# A nanobody against the iron-sulfur cluster assembly protein CyaY

The starting design was a 115-residue nanobody (VHH) set against a helix and the C-terminal tail of CyaY, an iron-sulfur cluster assembly protein from Pseudomonadota. All structures and binding outcomes described here were computed by prediction, and none was measured.

Target sequence: MEESAFNALAETELDRIEAALEACGAEMDIEPKPGGILELEFENGSKVIINRHSAAREIWVAARSGGFHFRPEGGGWVAGRDGTELYALLTRVVSEQSGESVVVKPVSG

Starting nanobody: QLQLVESGGGLVQAGGSMRLSCAASRNVDFSWQGWHRQAPGKQRELVAKIRDDKIRYADSVKGRFTISRDNTKNTVYLQMNSLKVEDTAVYYCAAFSTIERRIYWGQGTQVTVSS

A model of the two together, with the target as the first chain:
């Protein structure tokens, strides 16, 4: 995939992730930053960093439990190591770090 | 049902200015609203986005474009100054409803910048 096409695809997904996080109901501060970065901060002071990594053609998620790398596959985003789907991982790390049982669902539209 | 209606597109000379408007067909409390564009043969890309008092611009338009929102009228604007030929694209209004978990899109309005 060409880098410019990847950047457009990833920026679109970051916008959708931000919307999904806003709608999931967990307490967190969501801060978009330049360069395709989305920073989440929870009440306990922990963070999740979600960013576009253009050279790798991946979206990266850095959470308390570890780092996760996702590639575009079949209209979604999956981890190369084990096939974990992006929103399943987001559900897990947001629930863990917010202390709330939430689901991060993809938005429609 | 709910529709976003763009207005203000058209033909403009390079270096010129143009203002786009987008109105919702009914009064809805959107979380964020913004503008995307798609040039021929390219993917749709973010141009500008506003949520509460936070504004984000694509690097290619920063300093030249200004997004603003009138919450009482459910209208978002894009002021485009110092237009370049590479700004030629179909511009789409977008808005997110947290309650419906849905992103709404307008039909798009063509902006053509001639040299």
């Amino acid at each position: 995939m060409e880098e410019s096409a990847f950047n457009a695809l990833a920026e679109t997904e970051l916008d959708r992730i931000e919307a999904a996080l806003e709608a999931c109901g967990a307490e967190m501060d969501i801060e978009p930053k330049p360069g395709g970065i989305l920073e989440l901060e929870f009440e306990n002071g922990s963070k999740v960093i979600i960013n576009r990594h253009s050279a790798a053609r991946e979206i990266w998620v850095a959470a308390r439990s570890g780092g996760f790398h996702f590639r575009p596959e079949g209209g979604g985003w999956v981890a190369g190591r084990d096939g974990t789907e992006l929103y399943a991982l987001l559900t897990r790390v947001v629930s863990e770090q917010s202390g709330e049982s939430v689901v991060v669902k993809p938005v429609s539209g | 049902q709910l529709q976003l209606v763009e207005s203000g597109g058209g033909l403009v000379q390079a270096g010129g200015s143009m203002r786009l408007s987008c109105a919702a067909s009914r009064n809805v409390d959107f979380s964020w609203q913004g503008w995307h564009r798609q040039a021929p043969g390219k993917q749709r890309e973010l141009v500008a986005k506003i949520r509460d008092d936070k504004i984000r611009y694509a690097d290619s338009v920063k300093g030249r474009f200004t997004i603003s929102r009138d919450n009482t009228k459910n209208t978002v604007y894009l002021q485009m100054n110092s237009l370049k030929v590479e700004d030629t694209a179909v511009y789409y209004c977008a808005a997110f409803s947290t309650i419906e978990r849905r992103i709404y899109w307008g039909q798009g309005t063509q902006v053509t910048v001639s040299s």

Residues are numbered sequentially along each chain, without an antibody numbering scheme. The nanobody's CDR2 faced the acidic side of the helix: Lys49 and Arg56 formed salt bridges with target Asp15 and Glu18, and Arg51 with target Glu18 and Glu22. Ser31 of CDR1 hydrogen-bonded to the same Glu22, while framework Gln43 rested on target Ala8.

CDR3 spanned the helix and the tail. Its Phe96 lay against target Ala19 and Val107, its Thr98 and Arg101 against target Ala23, and its Ile103 against target Arg16, Val107 and Gly109. The backbones of Arg101 and Ile103 hydrogen-bonded to that of target Ser108.

Each mutant carried one substitution and was compared with the template, meaning the best design up to that point.

## CDR3 and CDR1 at the end of the helix

Thr98Pro, in CDR3, was predicted to stabilize the complex, and this mutant became the template. Threonine had packed against target Ala23, whereas proline only grazed it. Elsewhere, binder Trp32 gained a hydrogen bond to target Glu22, and binder Arg51 lost its salt bridge to target Glu18. Since direct contact at position 98 diminished, the benefit may have come from a change in how the loop sat.

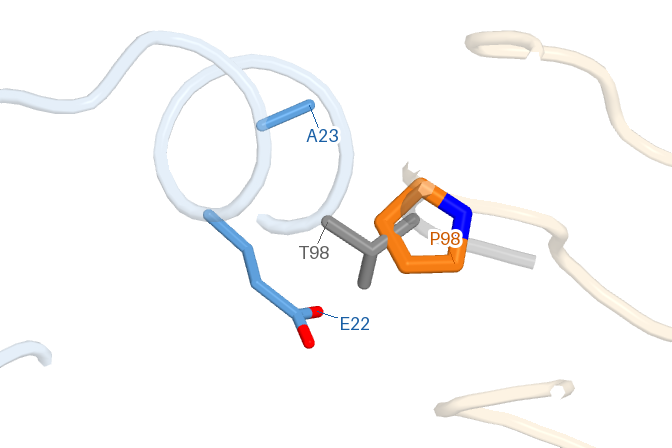
Thr98Pro beside target Glu22 and Ala23, with the old side chain in gray, the new one in orange and target residues in blue. The close-ups each come from a single predicted structure, whose polar contacts are dashed; the text follows the consensus of the predictions, so the two can differ.

The CDR1 substitution Trp32His was predicted to be very harmful and was not kept. Tryptophan had leaned on target Glu18 and donated a hydrogen bond to Glu22. Histidine can also donate such a bond, but its ring is much smaller and more polar. The mutant could not be placed reliably on the target, so lost bulk was only a possible explanation.

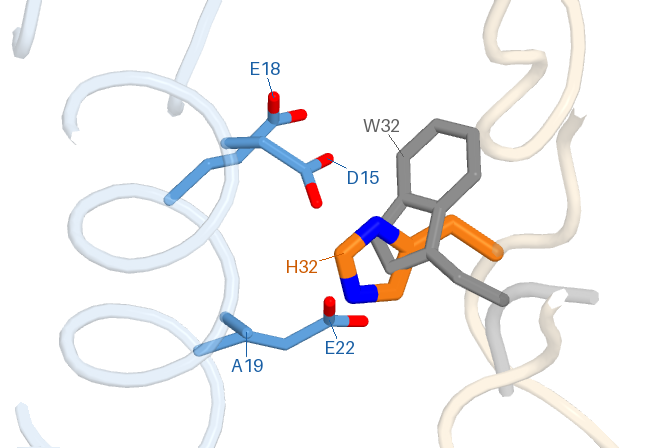
Trp32His with target Asp15, Glu18, Ala19 and Glu22.

## CDR3 and the C-terminal tail

Arg102Ser was predicted to destabilize the complex severely, leaving the template unchanged. The binder's arginine had lain against target Ser108, which the short serine scarcely reached. The hydrogen bond from binder Trp32 to target Glu22 also disappeared, although binder Arg51 recovered its salt bridge to target Glu18. The long side chain may have helped hold CDR3 against the tail.

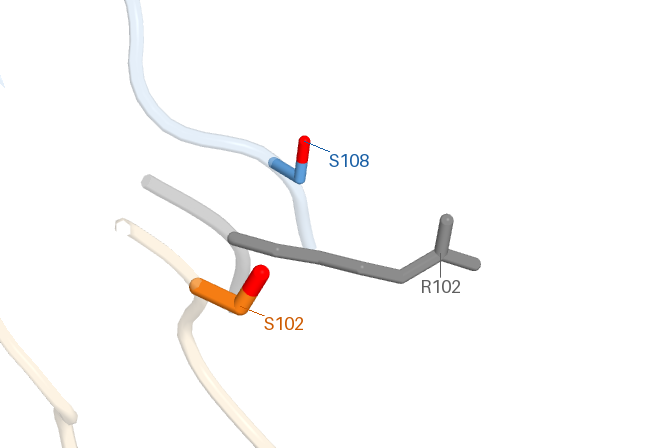
Arg102Ser next to target Ser108.

For Phe96Tyr, the prediction was a large loss of stability, and the binder kept its phenylalanine. That ring had sat against target Ala19 and Val107, where helix and tail offered a shared nonpolar surface. No dependable binding arrangement emerged for the mutant. Tyrosine adds only a hydroxyl group, which suggested that the site lacked either room or a polar partner for it.

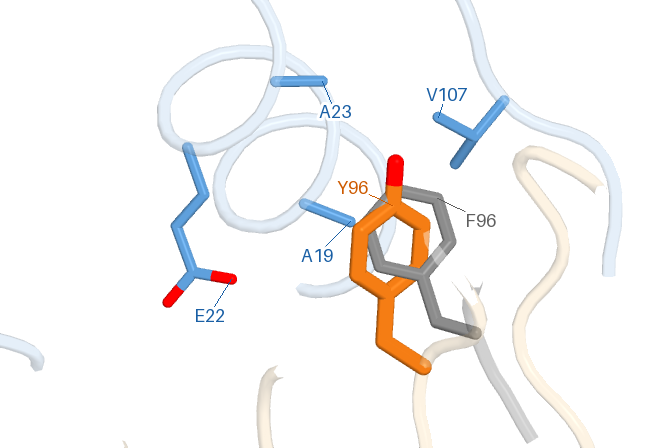
Phe96Tyr among target Ala19, Glu22, Ala23 and Val107.

Arg101Tyr was predicted to be helpful and joined Pro98 in the template. The binder's arginine had placed its positive charge near target Lys105. Tyrosine instead hydrogen-bonded to the backbone of Lys105 and packed along target Lys105, Pro106 and Val107, while the backbone bonding to Ser108 persisted. Relief of charge repulsion and a closer fit to the tail probably both contributed, outweighing the loss of the bond between binder Trp32 and target Glu22.

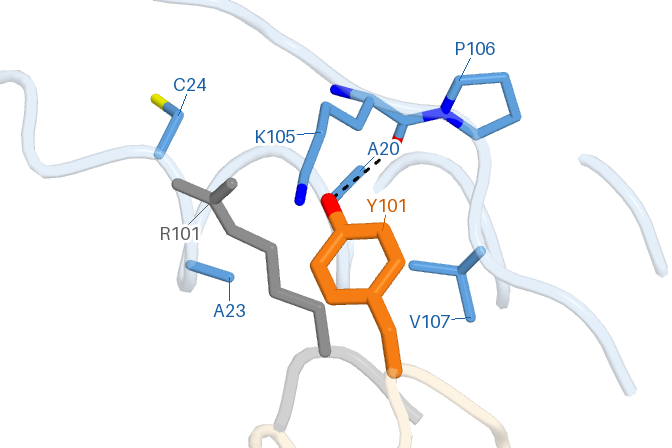
Arg101Tyr with target Ala20, Ala23, Cys24, Lys105, Pro106 and Val107.

Ile99Val was predicted to be harmless but to bring no advantage, so isoleucine stayed. Neither side chain at this CDR3 position kept up a contact with the target, consistent with the removal of one carbon mattering little.

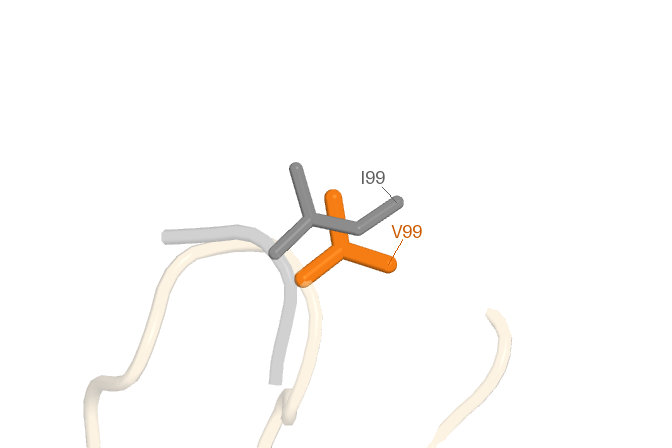
Ile99Val, with no target residue near enough to be drawn.

## Around target Glu22 and Ala23

The Trp32Phe mutant was predicted to destabilize the complex and was set aside. In this template the binder's tryptophan only brushed target Ala19 and Glu22, and phenylalanine packed more fully against both. The contacts therefore did not explain the result.

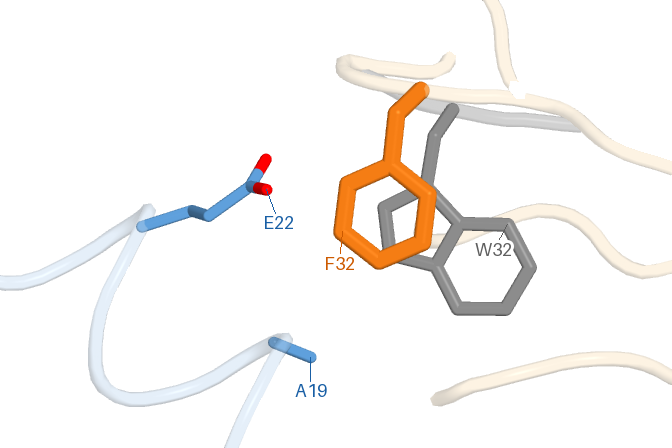
Trp32Phe beside target Ala19 and Glu22.

With Pro98Leu, the complex was predicted to gain stability, and leucine was carried forward alongside Tyr101. The binder's proline by then had no lasting contact with the target, and leucine made only a glancing one with target Ala23. So small a difference hardly accounted for the gain. It did suggest that the rigid ring of proline was not required at this position.

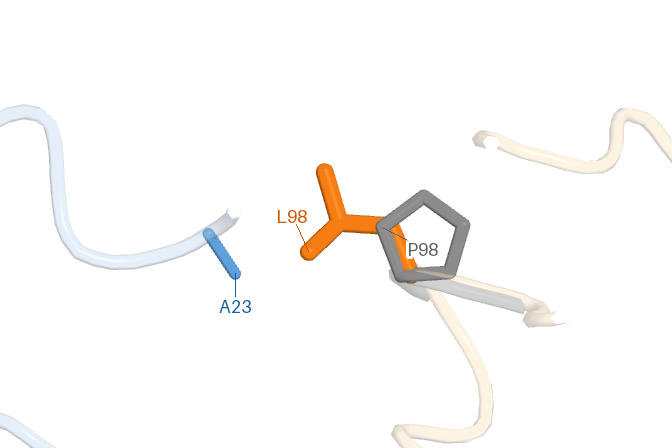
Pro98Leu near target Ala23.

Ser97Asp, at the neighboring CDR3 position, was predicted to be highly harmful and was discarded. Serine had made no sustained contact with the target, yet the mutant's placement became uncertain, so no lost contact explained the outcome. Aspartate may have disturbed the loop's own structure or brought an unfavorable negative charge toward an acidic helix.

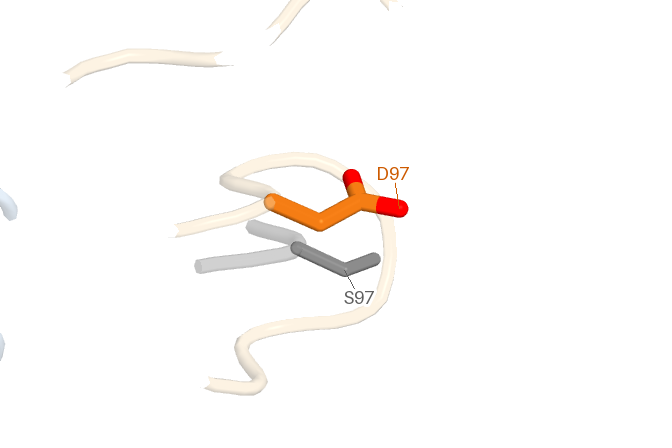
Ser97Asp, with no target residue close enough to show.

Trp32Phe, repeated on the template containing Leu98, was again predicted to be harmful and was not adopted. Here the binder's tryptophan once more hydrogen-bonded to target Glu22. Phenylalanine packed against target Ala19 and Glu22 but had no side-chain donor to offer. The missing bond could have contributed, although the earlier mutant had also fared worse against a template that lacked it.

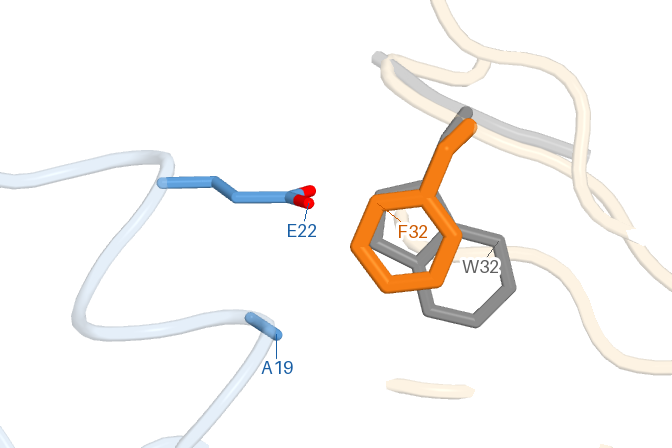
Trp32Phe with target Ala19 and Glu22.

Ser31Leu, in CDR1, was predicted to leave stability about the same, and the template stood. Serine no longer held its starting contact with target Glu22, and leucine touched that residue only lightly. Binder Arg51 gained a salt bridge to the same glutamate, with no evident net benefit.

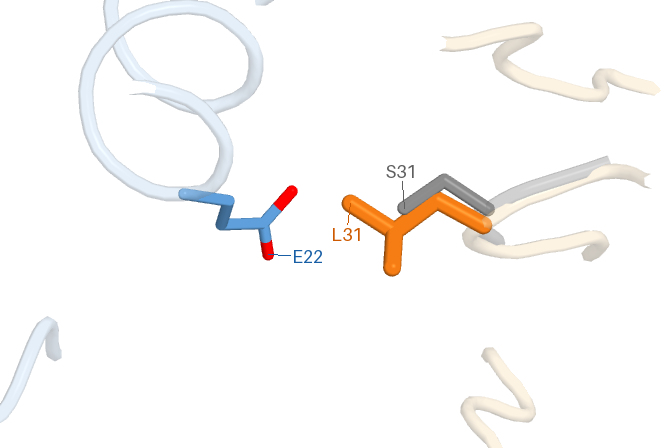
Ser31Leu near target Glu22.

Trp32Tyr was predicted to destabilize the complex, so the binder retained tryptophan. Despite its hydroxyl group, tyrosine did not reproduce the hydrogen bond to target Glu22 and made only marginal contact there. Histidine, phenylalanine and tyrosine had all fallen short, which pointed to the size and shape of the indole ring, perhaps as a support for nearby loops, as well as to its ability to donate a hydrogen bond.

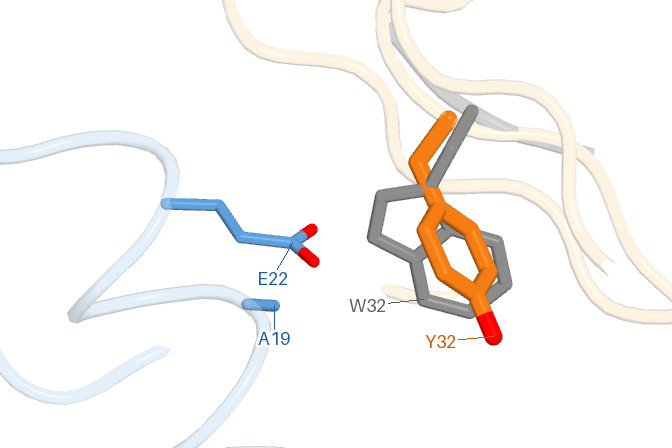
Trp32Tyr beside target Ala19 and Glu22.

## The nonpolar surface between helix and tail

When Phe96Tyr was made on the template carrying Leu98 and Tyr101, it was again predicted to be very harmful and was dropped. The binder's phenylalanine now contacted target Ala23 as well as Ala19 and Val107, while the mutant had no well-defined position on the target. The intervening changes in CDR3 had evidently not made this site tolerant of a hydroxyl group.

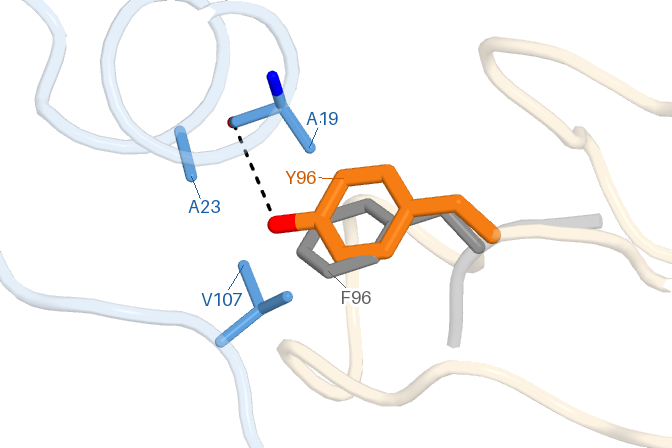
Phe96Tyr with target Ala19, Ala23 and Val107.

Phe96Trp was predicted to destabilize the complex greatly and did not enter the template. In place of phenylalanine's fit against target Ala19, Ala23 and Val107, there was no trustworthy arrangement to examine. Both replacements tried at this binder position were larger than phenylalanine and carried a polar group, so crowding and buried polarity remained plausible, inseparable causes.

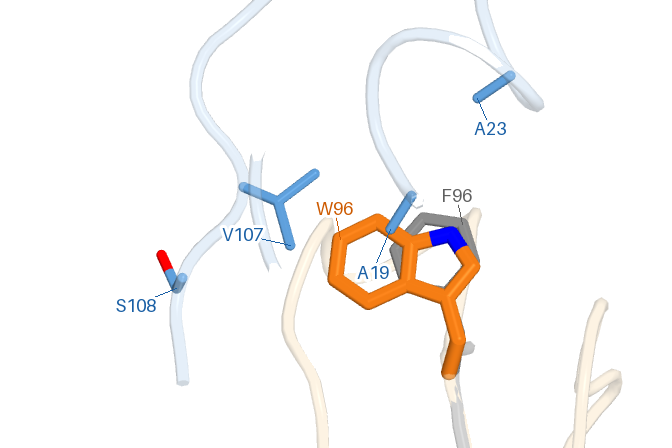
Phe96Trp laid onto the template's pose, with target Ala19, Ala23, Val107 and Ser108.

The prediction for Ile103Arg was severe harm to the complex, and isoleucine remained. This CDR3 residue had packed against target Asp15, Arg16, Ala19 and Val107 while bonding through its backbone to Ser108. The mutant could not be positioned with confidence. Although arginine might in principle pair with Asp15, its long, charged side chain probably suited neither the nonpolar surface nor the nearby target Arg16.

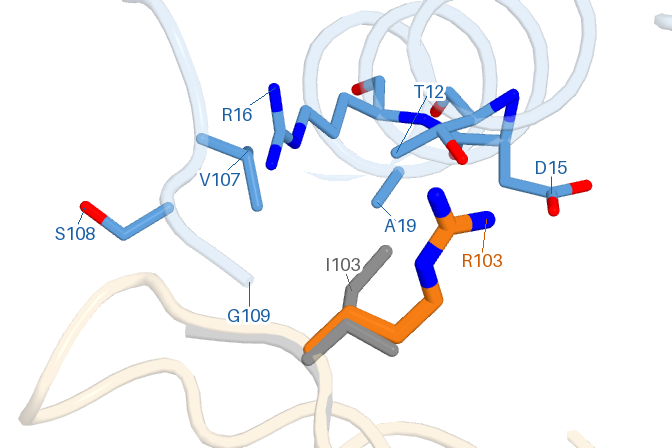
Ile103Arg laid onto the template's pose, with target Thr12, Asp15, Arg16, Ala19, Val107, Ser108 and Gly109.

Ile103Leu was predicted to be strongly destabilizing and was likewise rejected. Leucine preserved the backbone bond to target Ser108 and the contact with Asp15, but lost the packing against Arg16, Ala19 and Val107. Binder Gln43 also lost a contact with target Asn7. Because leucine and isoleucine share their size and nonpolar character, the difference probably lay in shape: isoleucine branches closer to the backbone, which may have let it meet helix and tail together.

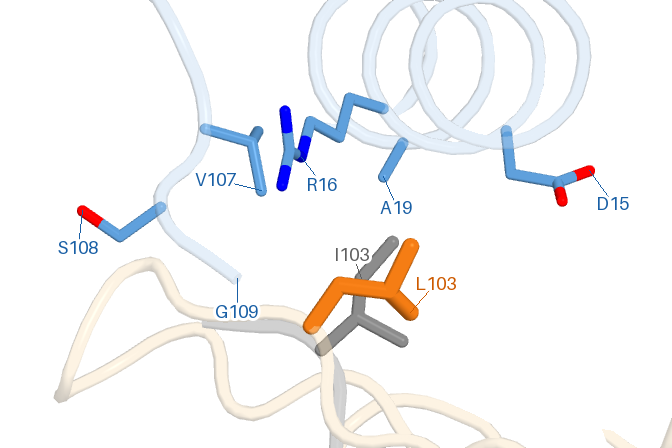
Ile103Leu among target Asp15, Arg16, Ala19, Val107, Ser108 and Gly109.

## CDR2 and the acidic side of the helix

Arg51His was predicted to be harmful, and the template kept arginine. Both side chains at this CDR2 position rested against target Glu22, so the contacts offered no clear explanation. Histidine is shorter and mostly uncharged at neutral pH, and it may have weakened the general attraction to this acidic surface.

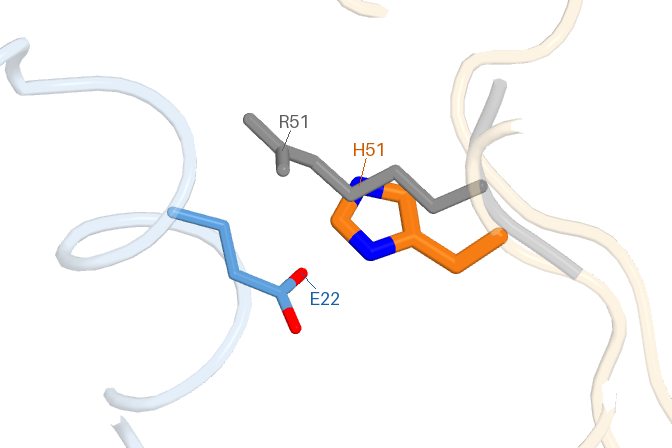
Arg51His next to target Glu22.

## The interface as a whole

The best design was the template established by Pro98Leu. It differed from the start by Thr98Leu, reached through proline, and Arg101Tyr, and it was predicted to form a far more stable complex, with a confidently modelled interface.

Final nanobody: QLQLVESGGGLVQAGGSMRLSCAASRNVDFSWQGWHRQAPGKQRELVAKIRDDKIRYADSVKGRFTISRDNTKNTVYLQMNSLKVEDTAVYYCAAFSLIEYRIYWGQGTQVTVSS

Several unchanged binder residues had acquired different partners. Lys49 now formed salt bridges with target Glu18 and Glu22, and Arg56 lay against target Pro32. In the framework, Arg44 paired with target Asp15, Trp105 packed against that same aspartate, and Gln43 touched target Asn7 and hydrogen-bonded to target Arg52.

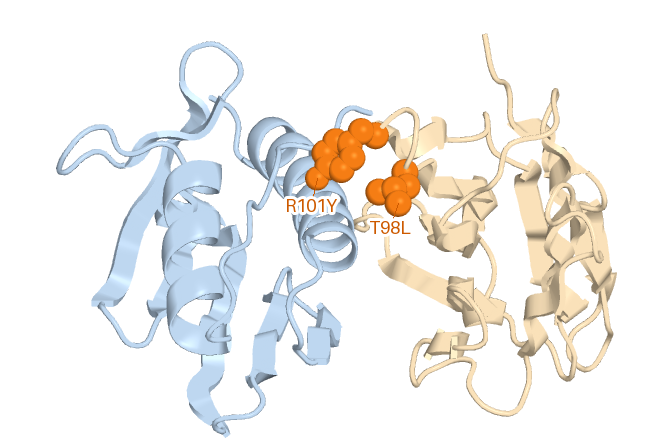
The whole final complex, with the target in pale blue, the binder in pale orange and the side chains that differ from the start as orange spheres.

The predictions favored a binder whose CDR3 joined the target's helix to its tail. Phe96 and Ile103 covered the nonpolar surface around target Ala19 and Val107, backbone hydrogen bonds secured target Ser108, and the long Arg102 lay against that serine. At binder position 101, a neutral aromatic residue able to donate a hydrogen bond was preferred to a positive charge beside target Lys105. Toward the acidic helix, the predictions favored tryptophan at binder position 32 and arginine at 51, accompanied by the basic Arg44 and Lys49, which were not varied.

The room for change lay at the margins, where leucine did best at binder position 98 and positions 31 and 99 tolerated the substitutions tried. The changes to avoid in the binder, by these predictions, were smaller rings at 32, histidine at 51, larger or more polar rings at 96, aspartate at 97, shortening to serine at 102, and either a positive charge or altered branching at 103.